# Tuning an antibody Fv against a bacterial acyl carrier protein

Target acyl carrier protein: MKEYIPKIRAFIFENFLFDAEEDSLQNESSFLEQGIIDSTGVLELVEWLEEEFSITVDDDELIPENLDSVLLLSAYIDRKKQA

Starting Fv: VH: EVQLVESGGGLVQPGGSLRLSCAASGFTFSHYWMNWVRQAPGKGLEWVGEIRNKLRNYTTHYAESVKGRFTISRDDSKNSLYLQMNSLKTEDTAVYYCARQERYPRYGDDDDQRSSPWGQGTTVTVSS VL: DIVMTQTPLSLSVTPGQPASISCKSSQSLVGPFGLTFLNWVLQKPGQSPQRLIYEASNRDSGVPDRFSGSGSGTDFTLKISRVEAEDVGVYYCMQILSLKTFGQGTKLEIK

The predicted pose of the binder on its target:
Amino acid sequence: MKEYIPKIRAFIFENFLFDAEEDSLQNESSFLEQGIIDSTGVLELVEWLEEEFSITVDDDELIPENLDSVLLLSAYIDRKKQA
Amino acid sequence: EVQLVESGGGLVQPGGSLRLSCAASGFTFSHYWMNWVRQAPGKGLEWVGEIRNKLRNYTTHYAESVKGRFTISRDDSKNSLYLQMNSLKTEDTAVYYCARQERYPRYGDDDDQRSSPWGQGTTVTVSS
Amino acid sequence: DIVMTQTPLSLSVTPGQPASISCKSSQSLVGPFGLTFLNWVLQKPGQSPQRLIYEASNRDSGVPDRFSGSGSGTDFTLKISRVEAEDVGVYYCMQILSLKTFGQGTKLEIK
Repeated sequence: MKEYIPKIRAFIFENFLFDAEEDSLQNESSFLEQGIIDSTGVLELVEWLEEEFSITVDDDELIPENLDSVLLLSAYIDRKKQA
Repeated sequence: EVQLVESGGGLVQPGGSLRLSCAASGFTFSHYWMNWVRQAPGKGLEWVGEIRNKLRNYTTHYAESVKGRFTISRDDSKNSLYLQMNSLKTEDTAVYYCARQERYPRYGDDDDQRSSPWGQGTTVTVSS
Repeated sequence: DIVMTQTPLSLSVTPGQPASISCKSSQSLVGPFGLTFLNWVLQKPGQSPQRLIYEASNRDSGVPDRFSGSGSGTDFTLKISRVEAEDVGVYYCMQILSLKTFGQGTKLEIK
């Protein structure tokens, strides 16, 4: 879980925030509610997750409870990579 | 100020080739996906294709009507977007716009520019 | 390809009166997070297009509140509660779920 947070944060800052300040993004904060990601950005996020972590995001998993914060993403990746 | 300026349009015969350019300024070009959109005389808008940024491996996608004939490329060091058009047909006659992919949020990258960042277009005429 | 169909293709409205434009997609535009991947775009005479509405119902910054979008799935509507002279132009719906596709456009004129 915690091992994915730095990579997720790097992706968010490089693609959506364009800001060097580390404290501008809290790991618990909703991407959608904070206005960090829009609908196109959600498509980019899903593509990145599948490619970077070699996982498949099923259609029924494309919900905010799985994907809408750094912490949620990290937990989701951990669940998908269990083997 | 965000600006996109297309160039390279002109008159070309069917079966010919033409290369369009789009010069970008006023924003960090390398962060954005870019699009080409065209508008035939007296007709509506038609999306031509996209090119993604470096993080997304510069992946391209095309409308079926141009797939295999058109190639989109970019040079981030020159803030430039390109459209290579081959095997041109009369139905390719249009004004060609380059457009920045709109994104939310815009923190840290854009000024308060809320308008769609499209160029003014360049005219391509394919005629004998 | 997702086909977008607009009706009417032309609309002539007395200033101060409402206008309504319909857009229908060949497939559902509901995608990840339950978001609706539909935008409305206006091209005013002699100008480049600009976005008015994103995610079917959210106004872009600076867009007057007389513009409203509604709908979900495959059926969408753009409404202008009181048309003004500056609203003339061609209105397009555009899907962004799978590549990008515009509707045919609806030309709005003042009569």

Binder residues are marked HC (heavy chain) or LC (light chain) and numbered sequentially along each chain; unmarked residues are the target's. The site combines acidic E44, E47 and E51, facing HC, with a hydrophobic patch around V42, L43 and L62, facing LC.

None of these binders was made or tested; all structures and binding effects are predictions. Each trial modifies the current lead, initially the starting Fv.

## Trial 1: HC Y to W at position 104

Problem: HC Y104 rests against D38 and hydrogen-bonds to it through the backbone. Is this mutation favourable or unfavourable for binding?

Solution: Predicted unfavourable. No reliable pose emerges; tryptophan may be too bulky here.

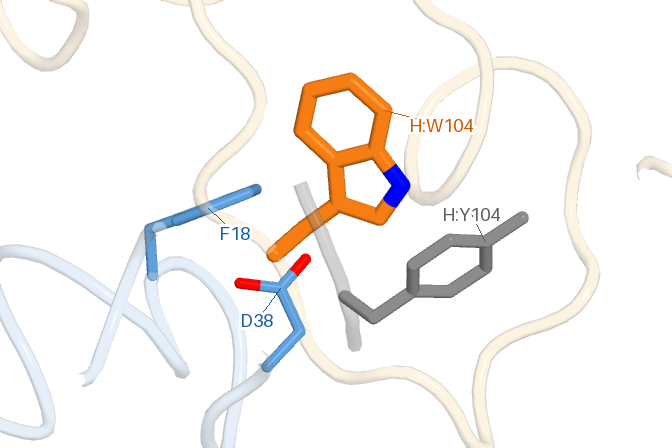
HC Y (gray) to W (orange) at position 104, with target F18 and D38 (blue). Each close-up shows one of several predicted models, with close polar atoms joined by dashes; some don't hold up in repeat predictions, and the text doesn't count them.

## Trial 2: HC Q to N at position 101, Y to W at position 104

Problem: HC Q101 touches T40; HC Y104 touches D38. True or false: this variant binds less tightly than the current lead?

Solution: True, in the prediction. Its pose is uncertain, and the tryptophan alone could explain the loss.

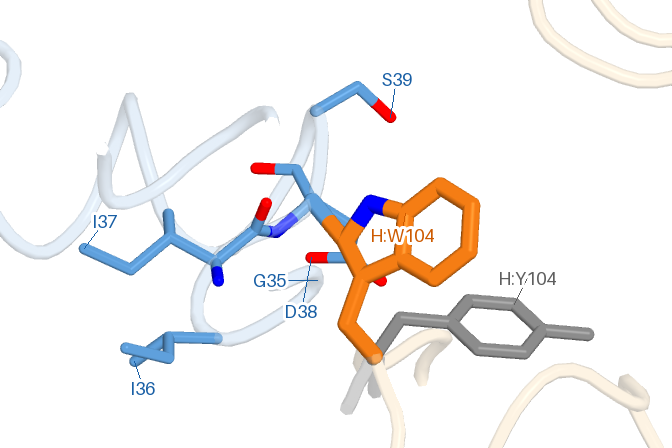
HC Y to W at position 104, near G35, D38 and S39.

## Trial 3: HC R to H at position 103, LC F to Y at position 33

Problem: HC R103 pairs with E44 and hydrogen-bonds to N15's backbone; LC F33 nestles among L32, V42, L62 and L67. Stronger binder, weaker binder, or no change?

Solution: Predicted weaker, with unresolved contacts. Losing a charge or burying a hydroxyl could each hurt.

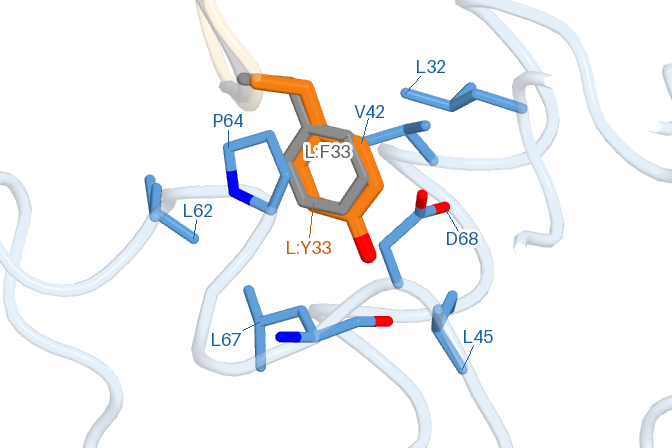
LC F to Y at position 33, among L32, V42, L62 and L67.

## Trial 4: HC R to Y at position 56, LC L to H at position 35

Problem: HC R56 forms salt bridges with E47 and E51; LC L35 touches S39. Favourable or unfavourable?

Solution: Computed to be unfavourable. The placement is unreliable, but tyrosine cannot form those bridges, a plausible cost.

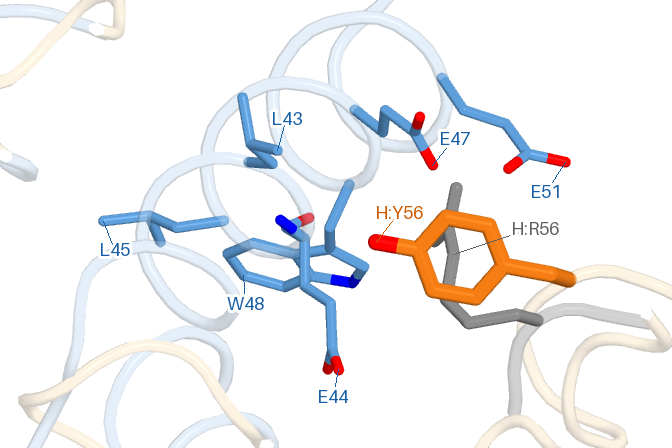
HC R to Y at position 56, overlaid on the earlier pose near E47, W48 and E51.

## Trial 5: LC L to F at position 35

Problem: LC L35 lies against S39. True or false: phenylalanine loosens binding?

Solution: False; predicted binding is far tighter, making this the current lead. The ring keeps the S39 contact, and LC E55 gains a hydrogen bond to S39. A broader, flatter side chain probably fills the space better.

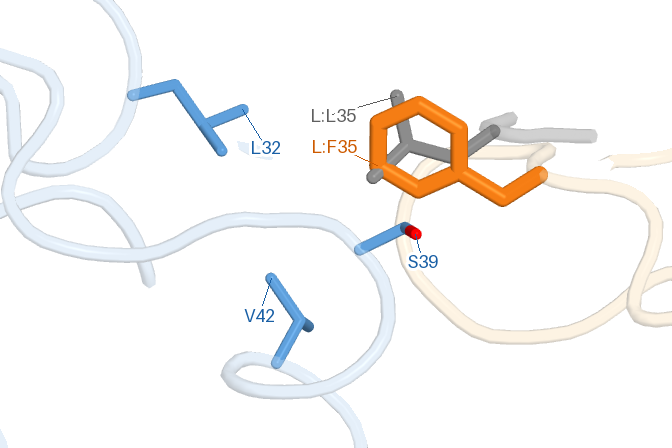
LC L to F at position 35, beside L32, S39 and V42.

## Trial 6: HC Y to I at position 107, LC P to F at position 32

Problem: HC Y107 touches L17; LC P32 meets V42, L43, V46 and L62. Stronger, weaker, or unchanged?

Solution: Predicted much weaker, without a dependable pose. Phenylalanine may crowd a spot suited to compact, rigid proline.

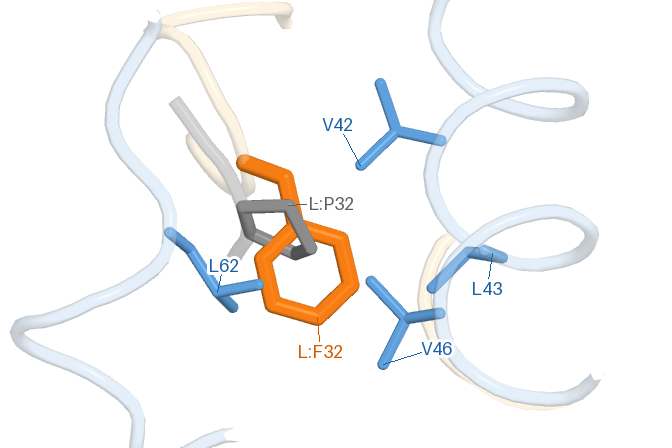
LC P to F at position 32, near V42, L43, V46 and L62.

## Trial 7: HC H to I at position 31, R to K at position 56

Problem: HC H31 touches F18; HC R56 leans on W48 and pairs with E51. Favourable or unfavourable?

Solution: Unfavourable, as modelled. Isoleucine retains F18. Lysine keeps the E51 bridge but loses W48, suggesting that arginine offers more than charge.

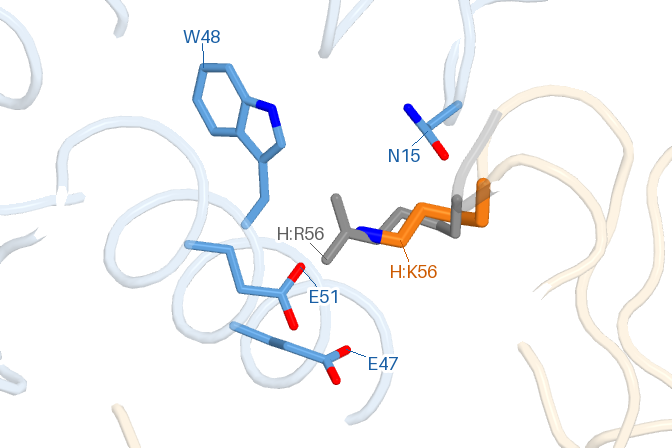
HC R to K at position 56, beside E47, W48 and E51.

## Trial 8: HC H to N at position 31, W to Y at position 33

Problem: HC H31 meets F18; HC W33 meets E44. True or false: this variant binds less tightly?

Solution: False; predicted binding is roughly equal, and the current lead stays. Both contacts survive, suggesting tolerant positions.

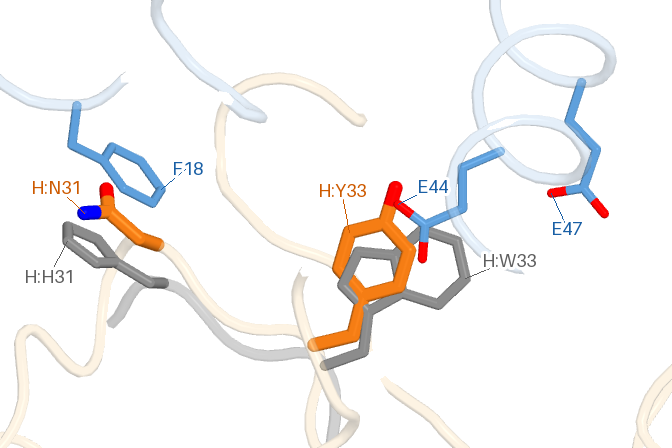
HC H to N at position 31 and W to Y at position 33, near F18 and E44.

## Trial 9: HC L to E at position 55, Y to W at position 107

Problem: HC L55 touches N15; HC Y107 touches L17. Stronger, weaker, or unchanged?

Solution: Predicted stronger, so both mutations carry forward. Glutamate meets E14, tryptophan meets F18, and HC R106 gains a hydrogen bond to Q34's backbone. Two neighbouring acids hardly explain a gain; the loops may settle better.

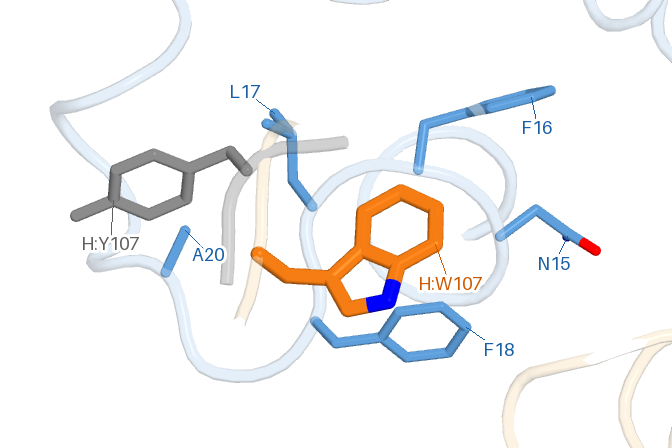
HC Y to W at position 107, beside L17 and F18.

## Trial 10: HC R to V at position 106, LC F to Y at position 35

Problem: HC R106 contacts L17, G35, I36 and Q34's backbone; LC F35 touches L32 and S39. Favourable or unfavourable?

Solution: Strongly unfavourable in the prediction. Valine reaches only F18, while tyrosine adds V42. Lost arginine contacts or a poorly accommodated hydroxyl could be responsible.

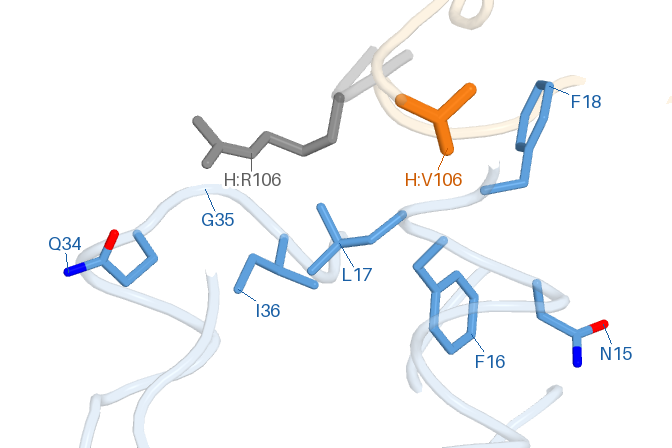
HC R to V at position 106, near L17, F18 and Q34.

## Trial 11: HC W to Y at position 107

Problem: HC W107 rests on F18. True or false: restoring tyrosine weakens binding?

Solution: False; computed binding is about equal, and tryptophan stays. Tyrosine touches L17 and A20 instead. Since either ring serves, HC E55 probably supplies the gain in trial 9.

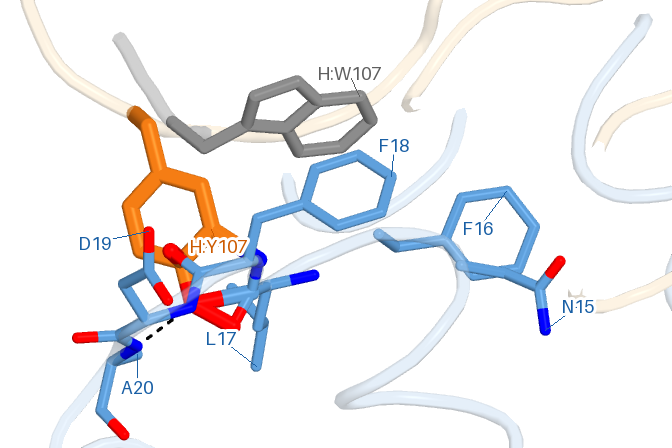
HC W to Y at position 107, beside L17, F18 and A20.

## Trial 12: HC R to S at position 52, LC F to V at position 37

Problem: HC R52 pairs with E47; LC F37 covers S39 and L43. Stronger, weaker, or unchanged?

Solution: Predicted far weaker, with no trustworthy structure. Shortening both side chains probably sacrifices a salt bridge and hydrophobic packing.

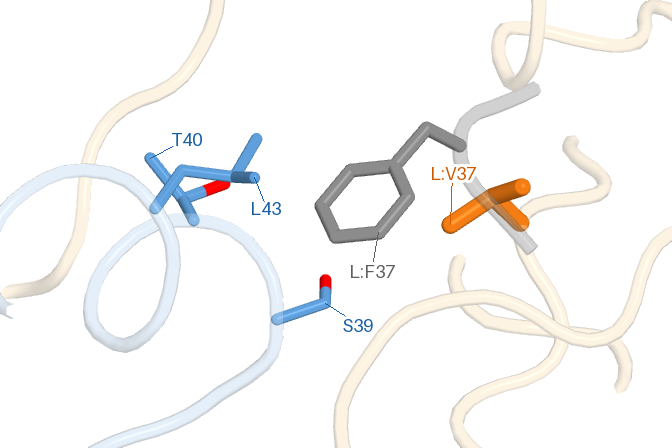
LC F to V at position 37, near S39, T40 and L43.

## Trial 13: HC R to N at positions 103 and 106

Problem: HC R103 engages E44 and N15; HC R106 contacts L17 and Q34 through I36. Favourable or unfavourable?

Solution: Predicted unfavourable. HC N103 only grazes N15, F16 and E44, HC N106 has no lasting contact, and HC Y104 stops packing against D38. Neutral asparagine seems too short to replace arginine.

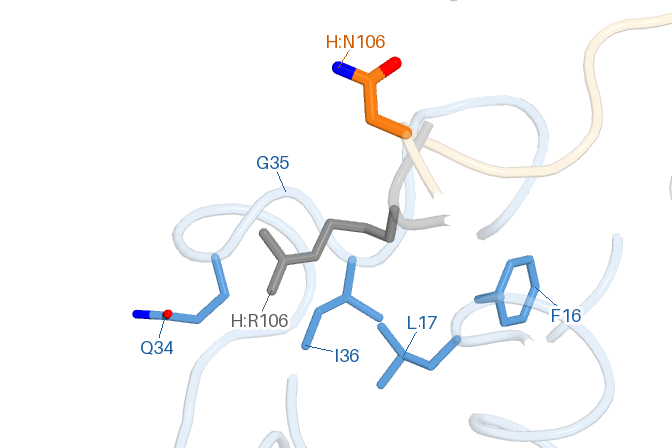
HC R to N at position 106, near L17, Q34 and I36.

## Trial 14: HC E to P at position 55, LC F to Y at position 37

Problem: HC E55 touches E14; LC F37 covers S39 and L43. True or false: this variant binds less tightly?

Solution: False; it is predicted to bind more tightly and becomes the current lead. Those contacts persist, and tyrosine adds a hydrogen bond to S39's backbone. HC R56 regains E47 and HC W107 reaches L17, though HC R106 loses its Q34 bond. The new hydrogen bond and less repulsion from E14 may both help.

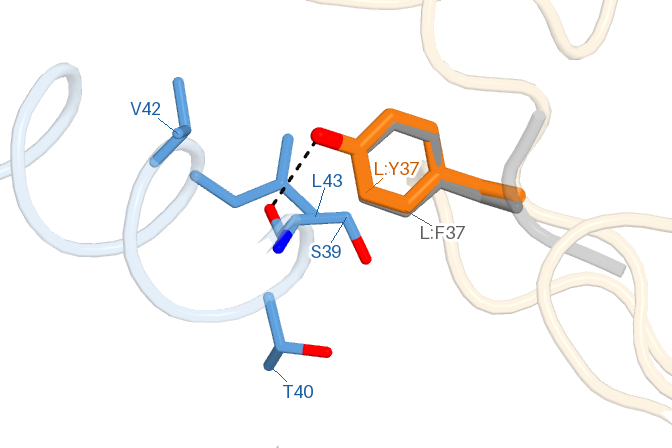
LC F to Y at position 37, beside S39 and L43.

## Trial 15: HC R to T at position 56, LC F to P at position 35

Problem: HC R56 engages E47, W48 and E51; LC F35 touches L32 and S39. Stronger, weaker, or unchanged?

Solution: Much weaker, as modelled, and the pose is doubtful. Threonine lacks the charge, while proline may distort the loop.

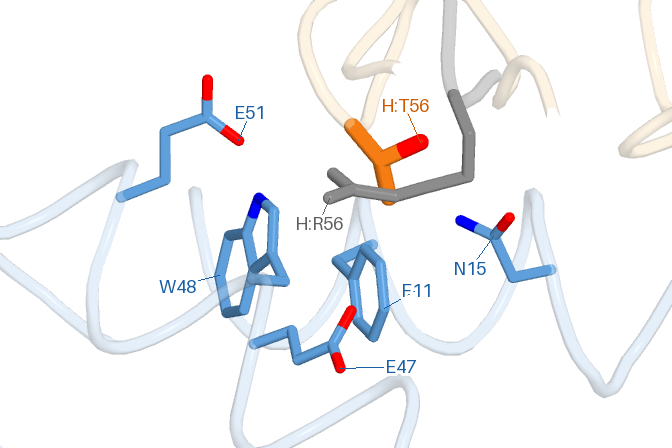
HC R to T at position 56, near E47, W48 and E51.

## Trial 16: HC W to H at position 107, LC Y to A at position 37

Problem: HC W107 touches L17 and I36; LC Y37 engages S39 and L43. Favourable or unfavourable?

Solution: Predicted highly unfavourable. Neither replacement holds a contact, although LC F35 gains V42. The smaller side chains probably leave gaps.

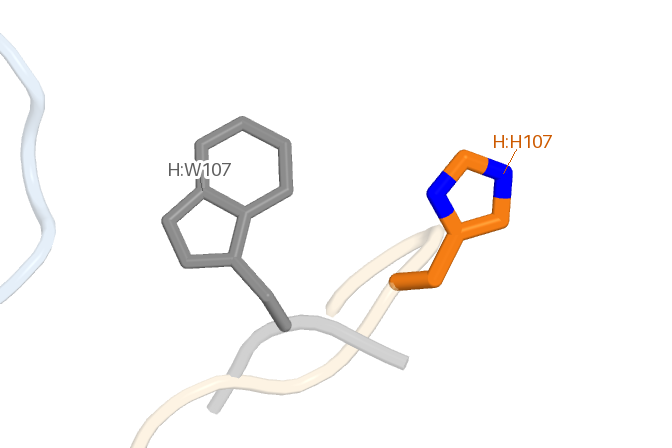
HC W to H at position 107, with the old binder overlaid on the new pose and no target residue close enough to draw.

## Trial 17: HC D to S at position 109, LC Y to L at position 37

Problem: HC D109 has no consistent target partner; LC Y37 engages S39 and L43. True or false: binding loosens?

Solution: True, by prediction. Serine remains unengaged, leucine keeps the packing without the hydrogen bond, and LC P32 loses V46. Losing tyrosine is the likelier cause.

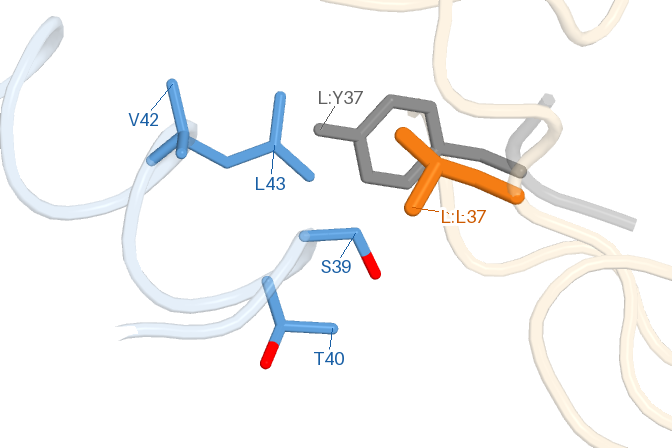
LC Y to L at position 37, beside S39 and L43.

## What the target wants

The best design comes from trial 14 and is predicted to bind far more tightly than the start. Its new residues are HC P55, HC W107, LC F35 and LC Y37.

Final Fv: VH: EVQLVESGGGLVQPGGSLRLSCAASGFTFSHYWMNWVRQAPGKGLEWVGEIRNKPRNYTTHYAESVKGRFTISRDDSKNSLYLQMNSLKTEDTAVYYCARQERYPRWGDDDDQRSSPWGQGTTVTVSS VL: DIVMTQTPLSLSVTPGQPASISCKSSQSLVGPFGFTYLNWVLQKPGQSPQRLIYEASNRDSGVPDRFSGSGSGTDFTLKISRVEAEDVGVYYCMQILSLKTFGQGTKLEIK

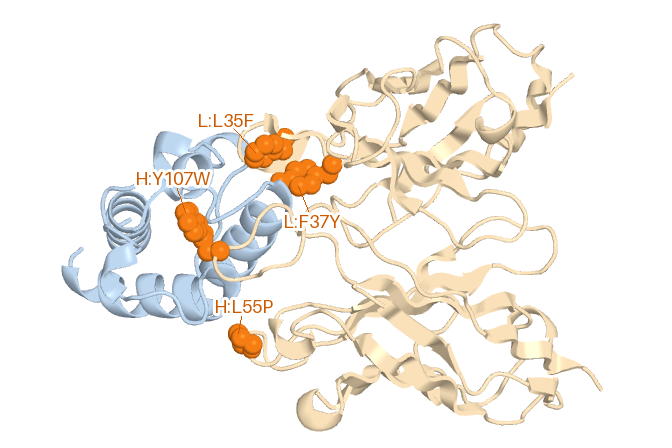
The final complex, with the target pale blue, the binder pale orange and the mutated side chains as orange spheres.

The predictions favour arginines at HC positions 52, 56 and 103, facing the acidic residues, and LC P32 and LC F33 on the hydrophobic patch. Around S39 they favour phenylalanine at LC position 35, the clearest single gain, and a hydrogen-bonding tyrosine at LC position 37. They also support keeping HC P55 and HC R106, with tyrosine or tryptophan at HC position 107.

They argue against tryptophan at HC position 104, replacing the arginines, or swapping the contacting rings for small side chains. Most mutations come in pairs, so these individual preferences remain largely inferences.